Shaping a minibinder against a Pedobacter sigma-70 region 2 protein

The starting design is an 83-residue minibinder whose four helices and adjoining loops lie against a largely helical target, an RNA polymerase sigma-70 region 2 domain-containing protein from an unclassified Pedobacter. Every structure and outcome here reflects a computer prediction of the interface, not a laboratory measurement.

Target sequence: MENQSSFVLMYRTYAAPLYGVILKWVTKEDEAKQILEETFVQAWNSRDSLPIHQLKQFSQLHLIAKRLSKRYLVN

Starting binder: HKLSPRELERLLIFFDKIISGLDSKKNKEKYAKYSNFGDALKGVYEEYKKEIKKKYKGDKKKQKALLKAAKKIYKEELKKDLN

Structure prediction before any mutation:
Amino acid sequence: MENQSSFVLMYRTYAAPLYGVILKWVTKEDEAKQILEETFVQAWNSRDSLPIHQLKQFSQLHLIAKRLSKRYLVN
Amino acid sequence: HKLSPRELERLLIFFDKIISGLDSKKNKEKYAKYSNFGDALKGVYEEYKKEIKKKYKGDKKKQKALLKAAKKIYKEELKKDLN
Repeated sequence: MENQSSFVLMYRTYAAPLYGVILKWVTKEDEAKQILEETFVQAWNSRDSLPIHQLKQFSQLHLIAKRLSKRYLVN
Repeated sequence: HKLSPRELERLLIFFDKIISGLDSKKNKEKYAKYSNFGDALKGVYEEYKKEIKKKYKGDKKKQKALLKAAKKIYKEELKKDLN
């Protein structure tokens, strides 16, 4: 329970860098925000298997976001 | 595994709060520079280094060791080229 608060605060560090990358993949800001939100939800759902180191965590979030963004581009 | 409906609702509210902060006019210039994996990872790395220097300001030996380890991991992650 206490680890949730610490883990959540780290997501604030990731949000802007990840959002910037997502905006280069999709043209609409509302789609980029949805991708970012879904990325955080998926990362939270798999939190027990995420790397501990912040830089490795960010790499994993980037991969999730890239995978999710492809759903928007294929249509 | 899967979140209950209440847990998911709480998470979505929290994430919406973080994401809403990204919409400020001031922040658009900040995140425009994060145009690819390498630039974004560099931003996370620079912020992580600041946190180490601040947290271990009084312990230069530990600060130096943590910065060295962070640099090694940064180079490893950058090589993945996840663009």

The binder's first helix runs from target W44 past F40 to Y19. Its second helix and the following loop cover the stretch from target A16 to K24, while its third and fourth helices meet around target L55. This design is the first running best, and mutations are kept only when a mutant scores above the running best.

What does S35D do in the binder's middle loop? Computed binding stays about level. Serine already touches target K24, and aspartate adds a salt bridge to it, while binder K30 reaches target A16. The cost of drawing charges out of water may offset the attraction.

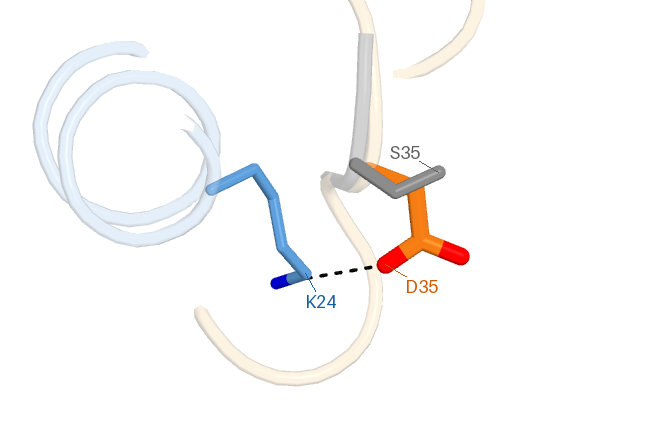
S35D beside target K24, with the old side chain gray, the new one orange and the target blue. Dashes in these pictures mark polar contacts in a single prediction; the description keeps to bonds found in a majority of the models.

How do L12Y and E76D fare together? The pair is predicted to be harmless. In helix 1, tyrosine rests against target E37 and V41, which leucine only grazes. In helix 4, the shorter aspartate loses the salt bridge to target K56, as does binder E77. A gain and a loss may be cancelling.

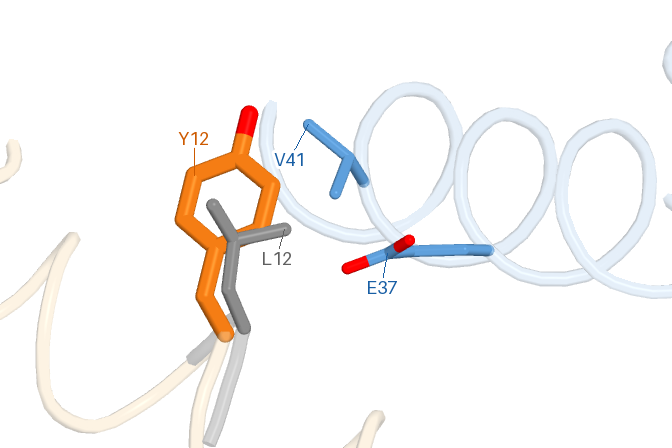
L12Y with target E37 and V41.

What happens with Y34E and L41Q? Computed binding drops steeply. The loop tyrosine covers target A16, P17 and G20 and shares a backbone hydrogen bond with V21, whereas glutamate merely brushes V21. In helix 3, glutamine trades leucine's nonpolar contact with target L55 for a hydrogen bond to its backbone and contact with F58. Both mutations put polar groups on a greasy surface, a plausible penalty that cannot be divided between them.

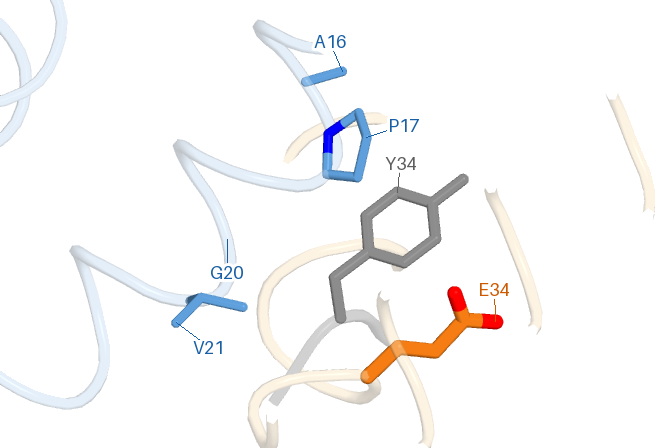
Y34E with target A16, P17, G20 and V21.

And Y34L on its own? It scores below the running best. Leucine keeps target P17 but loses A16 and G20, and the backbone hydrogen bond moves from target V21 to K24, which binder S35 no longer touches. Being nonpolar is apparently not enough here.

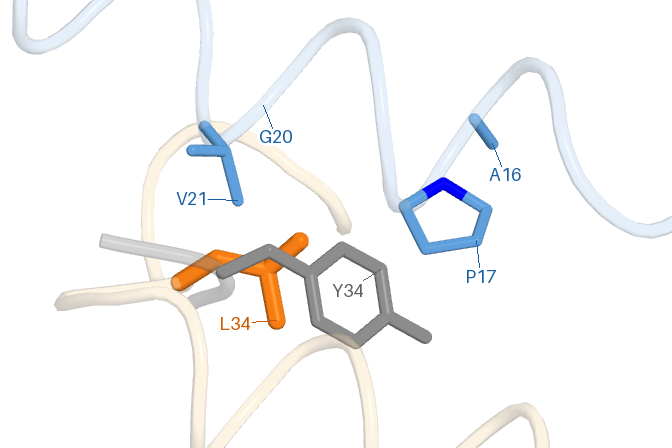
Y34L with target A16, P17, G20 and V21.

What follows from F37S in helix 3? The mutation is predicted to be very harmful. Phenylalanine spans target F58, S59 and H62, but serine reaches only H62, and the neighboring binder loop lets go of target V21 and K24. Serine's hydrogen bond to the histidine seems a poor exchange for the ring's broad surface.

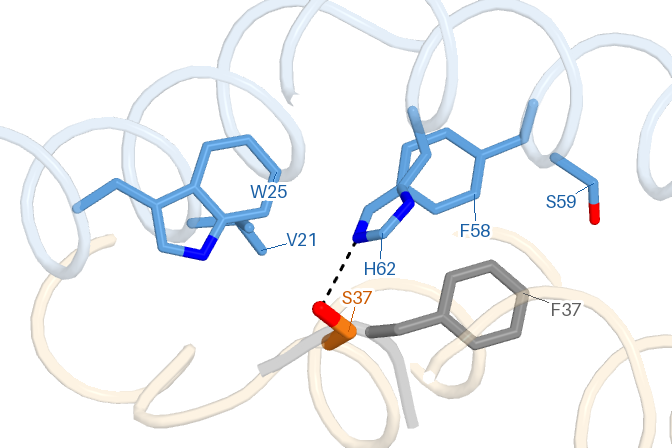
F37S among target V21, W25, F58, S59 and H62.

Does L11R in helix 1 make a difference? Computed binding hardly moves. Arginine retains leucine's contact with target W44 and adds F7, perhaps because its long chain can lie along aromatic rings. Elsewhere, binder I18 loses target R12 and binder L22 loses target A16.

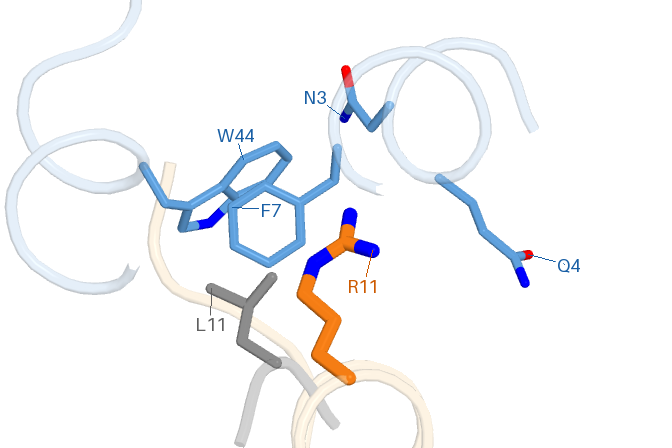
L11R near target N3, Q4, F7 and W44.

How does F37Y compare? It scores about even with the running best. Tyrosine stays against target S59 and H62 and forms a hydrogen bond to S59, though contact with F58 goes. Set beside the serine mutant, this suggests that the ring is what matters.

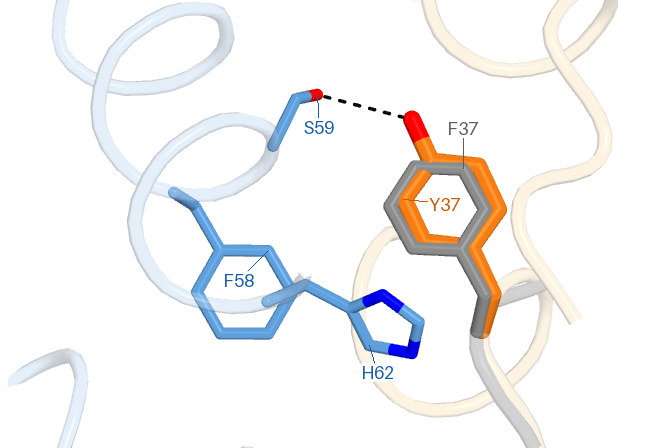
F37Y with target F58, S59 and H62.

What about L3V with K28P? The predicted effect is neutral. Near the binder's start, the smaller valine keeps target W44 and gives up N45. Binder position 28, in helix 2, has no lasting contact with the target as either lysine or proline.

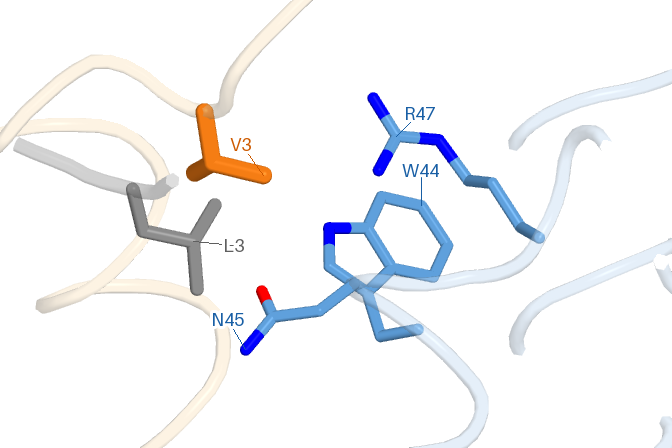
L3V near target W44, N45 and R47.

Where do Y31K and V44Q leave the design? It scores far below the running best. In helix 2, lysine keeps target Y19 and L23 but loses A16. In helix 3, valine nests among target Y14, P17, L55 and F58; glutamine loses P17 and L55 while hydrogen bonding to Q54 and the backbone of T13. Disturbing this nonpolar pocket is a likely cost, although either mutation could contribute.

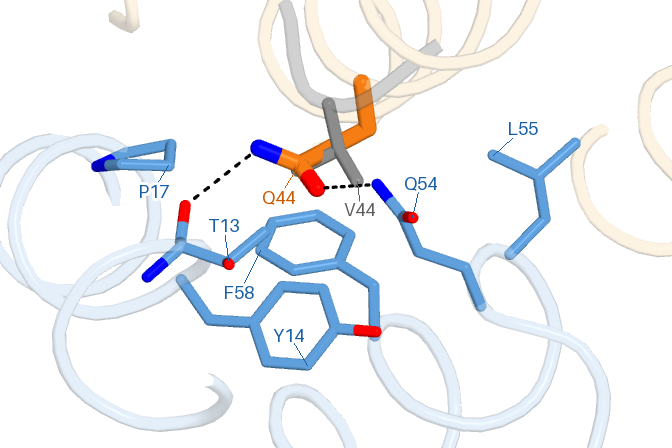
V44Q among target T13, Y14, P17, Q54, L55 and F58.

What comes of Y48S with E77V? Computed binding goes down. Serine replaces tyrosine's contact with target H53 and Q54 by a hydrogen bond to Q54. Valine only skims target L55, K56 and S59, losing glutamate's salt bridge to K56 and hydrogen bond to S59. Binder E76 and L82 also lose their partners, so the damage may be shared.

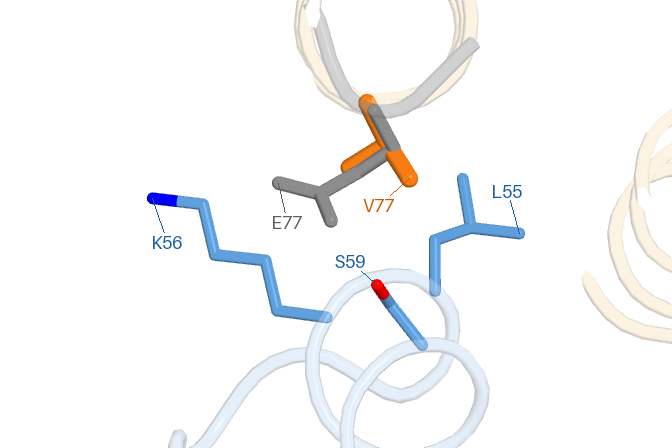
E77V with target L55, K56 and S59.

What does V44S do alone? Computed binding falls sharply. Serine touches only target Y14, losing P17, L55 and F58. This single mutation points to binder V44 as an anchor, probably because a small polar group cannot fill its hydrophobic pocket.

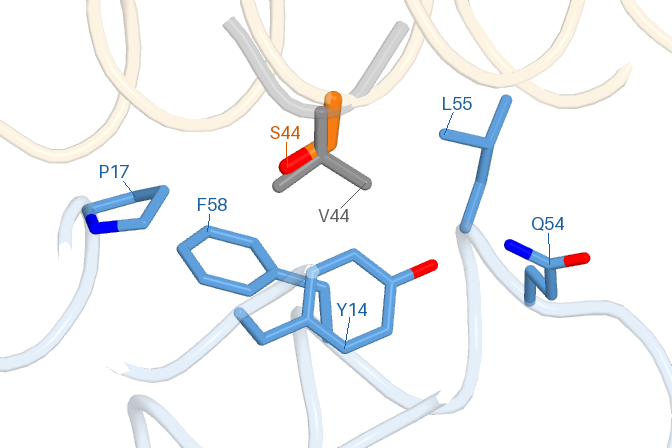
V44S among target Y14, P17, Q54, L55 and F58.

How does the interface take L41I? The swap is predicted to be harmless. Isoleucine leans on target F58 instead of L55, so a nonpolar side chain of the same size seems to serve equally well.

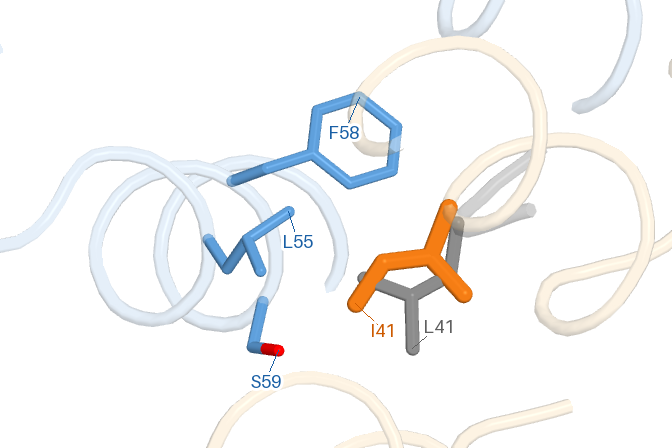
L41I with target L55, F58 and S59.

And L41W? This mutant scores far below the running best. Tryptophan touches both target L55 and F58, but binder V44 and Y45 lose target L55, and binder E76 loses its bridge to target K56. The bulky ring probably pushes its neighbors out of place.

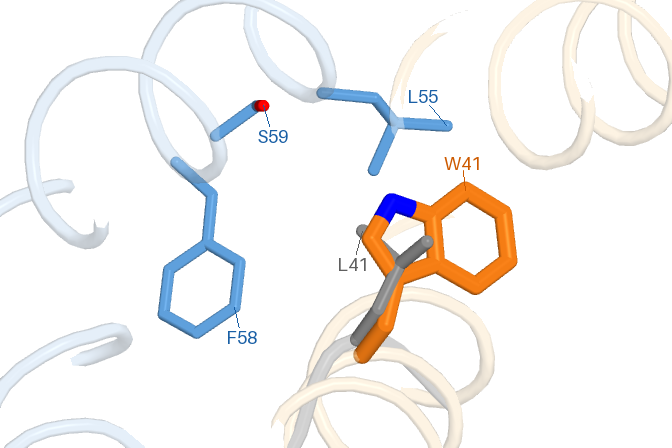
L41W with target L55, F58 and S59.

What is the effect of Y34M? Computed binding goes up, and this mutant becomes the running best. Methionine keeps target P17 and G20, without tyrosine's contact with A16 or the backbone bond to V21. Binder K30 picks up target A16, and binder S35 slips from target K24. A flexible, unbranched chain may fit better than tyrosine or leucine, but the contacts alone do not explain the gain.

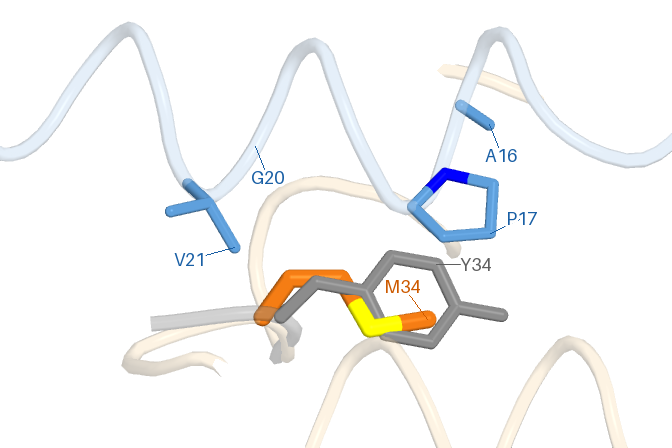
Y34M with target A16, P17, G20 and V21.

With binder M34 in place, what do H1S and S35D bring? Together they are predicted to be helpful, and both join the running best. The binder's first residue hardly meets the target before or after. Aspartate turns a faint contact with target K24 into a salt bridge, while binder L12 settles against target E37 and binder E51 hydrogen bonds to target Q54. S35D was neutral earlier, so the bridge may matter more beside methionine, or H1S may contribute.

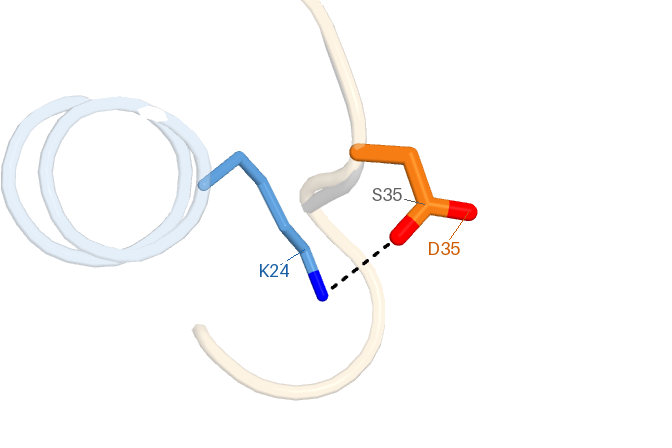
S35D beside target K24.

How do L12F and F15Y play out in helix 1? They score below the new running best. Phenylalanine at binder position 12 loses target E37. Tyrosine at position 15 touches that glutamate instead of target Y11, F40 and V41, perhaps because its hydroxyl suits that nonpolar patch poorly. Neither mutation is tested alone.

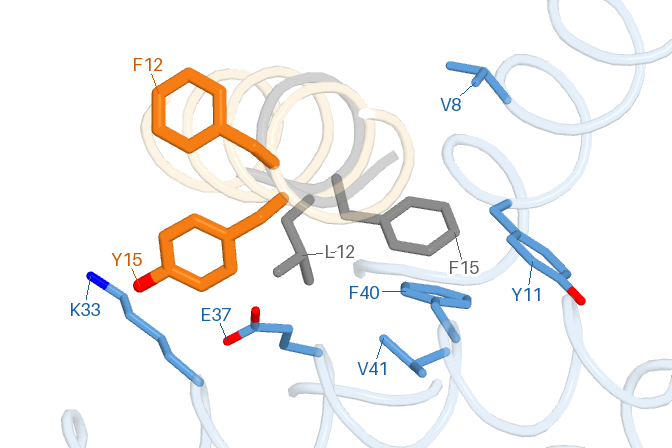
F15Y and L12F near target V8, Y11, K33, E37, F40 and V41.

What about L22I with L82F? The pair is predicted to be harmful. Isoleucine keeps target A15, A16 and Y19, and phenylalanine in the binder's tail adds target H62 to S59 and L63. Binder Y31 loses target A16, but the contacts offer no clear explanation.

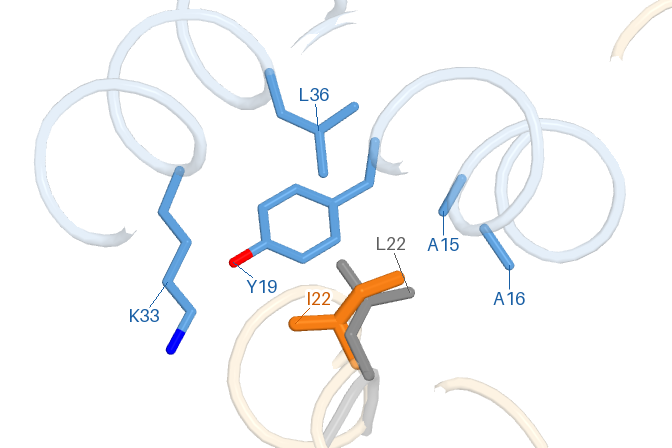
L22I among target A15, A16, Y19, K33 and L36.

Do L11P and F15L shift the result? Computed binding is essentially unchanged. Proline still touches target W44, despite its tendency to disrupt helices. Leucine loses target Y11 and V41, gains E37 and keeps F40. The F15Y mutant loses F40 as well, hinting that this contact matters, though accompanying mutations blur the comparison.

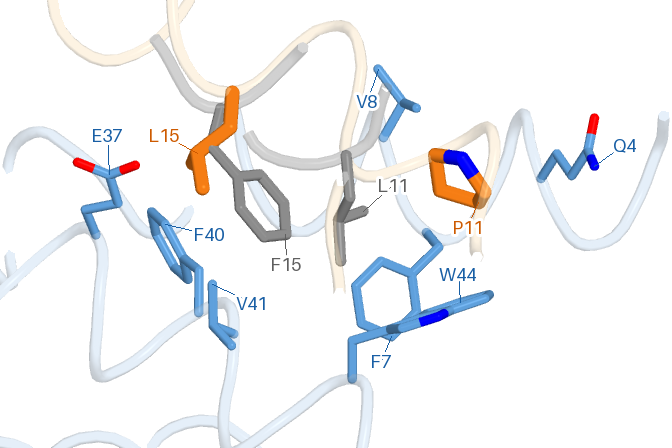
F15L and L11P near target Q4, F7, V8, E37, F40, V41 and W44.

What does E77A do in helix 4? It lowers computed binding. Alanine loses contact with target L55, the salt bridge to K56 and the hydrogen bond to S59. Binder E76 also loses its bridge, and binder K80 sits close to the like-charged target K56. As with the valine mutant, the glutamate appears to hold a polar network together.

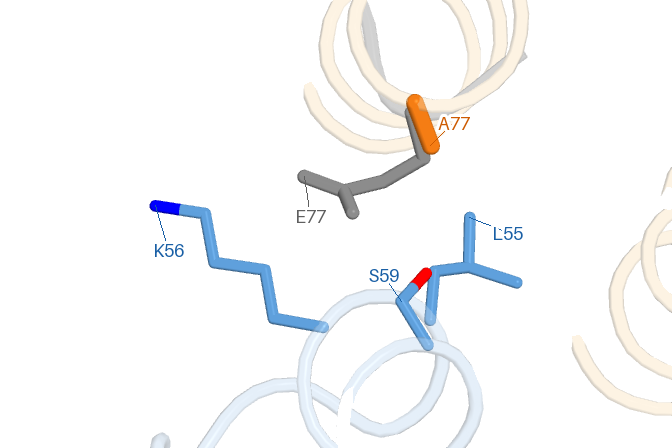
E77A with target L55, K56 and S59.

The best design overall carries H1S, Y34M and S35D. It scores above the start, and its interface is predicted with confidence.

Final binder: SKLSPRELERLLIFFDKIISGLDSKKNKEKYAKMDNFGDALKGVYEEYKKEIKKKYKGDKKKQKALLKAAKKIYKEELKKDLN

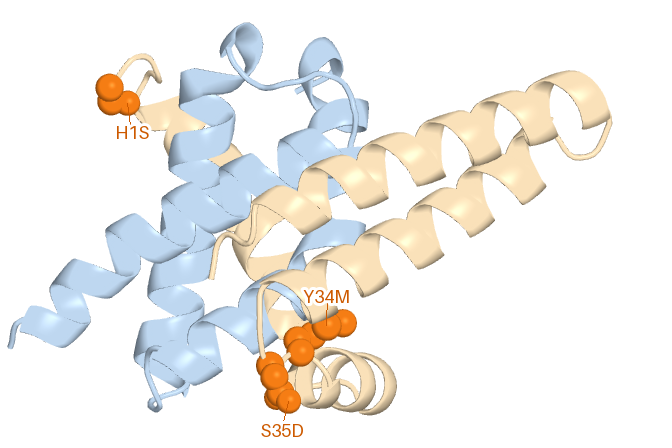
The final complex, with the target pale blue, the binder pale orange and the side chains changed by H1S, Y34M and S35D as orange spheres.

The predictions favor a binder that fits the target's nonpolar surface closely. At the center, that means valine at binder position 44 for the pocket of target Y14, P17, L55 and F58, an aromatic ring at 37 against target S59 and H62, and leucine or isoleucine at 41. In the loop, they favor methionine at 34 over target P17 and G20, with aspartate at 35 facing target K24, though its benefit appears only alongside M34 and S1. Glutamate at binder position 77 suits target K56 and S59, and position 15 probably needs a nonpolar side chain that reaches target F40.

Binder positions 3 and 11 appear forgiving. The predictions argue against serine at 37 or 44, tryptophan at 41, leucine at 34 and removing the acid at 77. More broadly, they discourage giving up snug nonpolar contact at the center in exchange for new hydrogen bonds.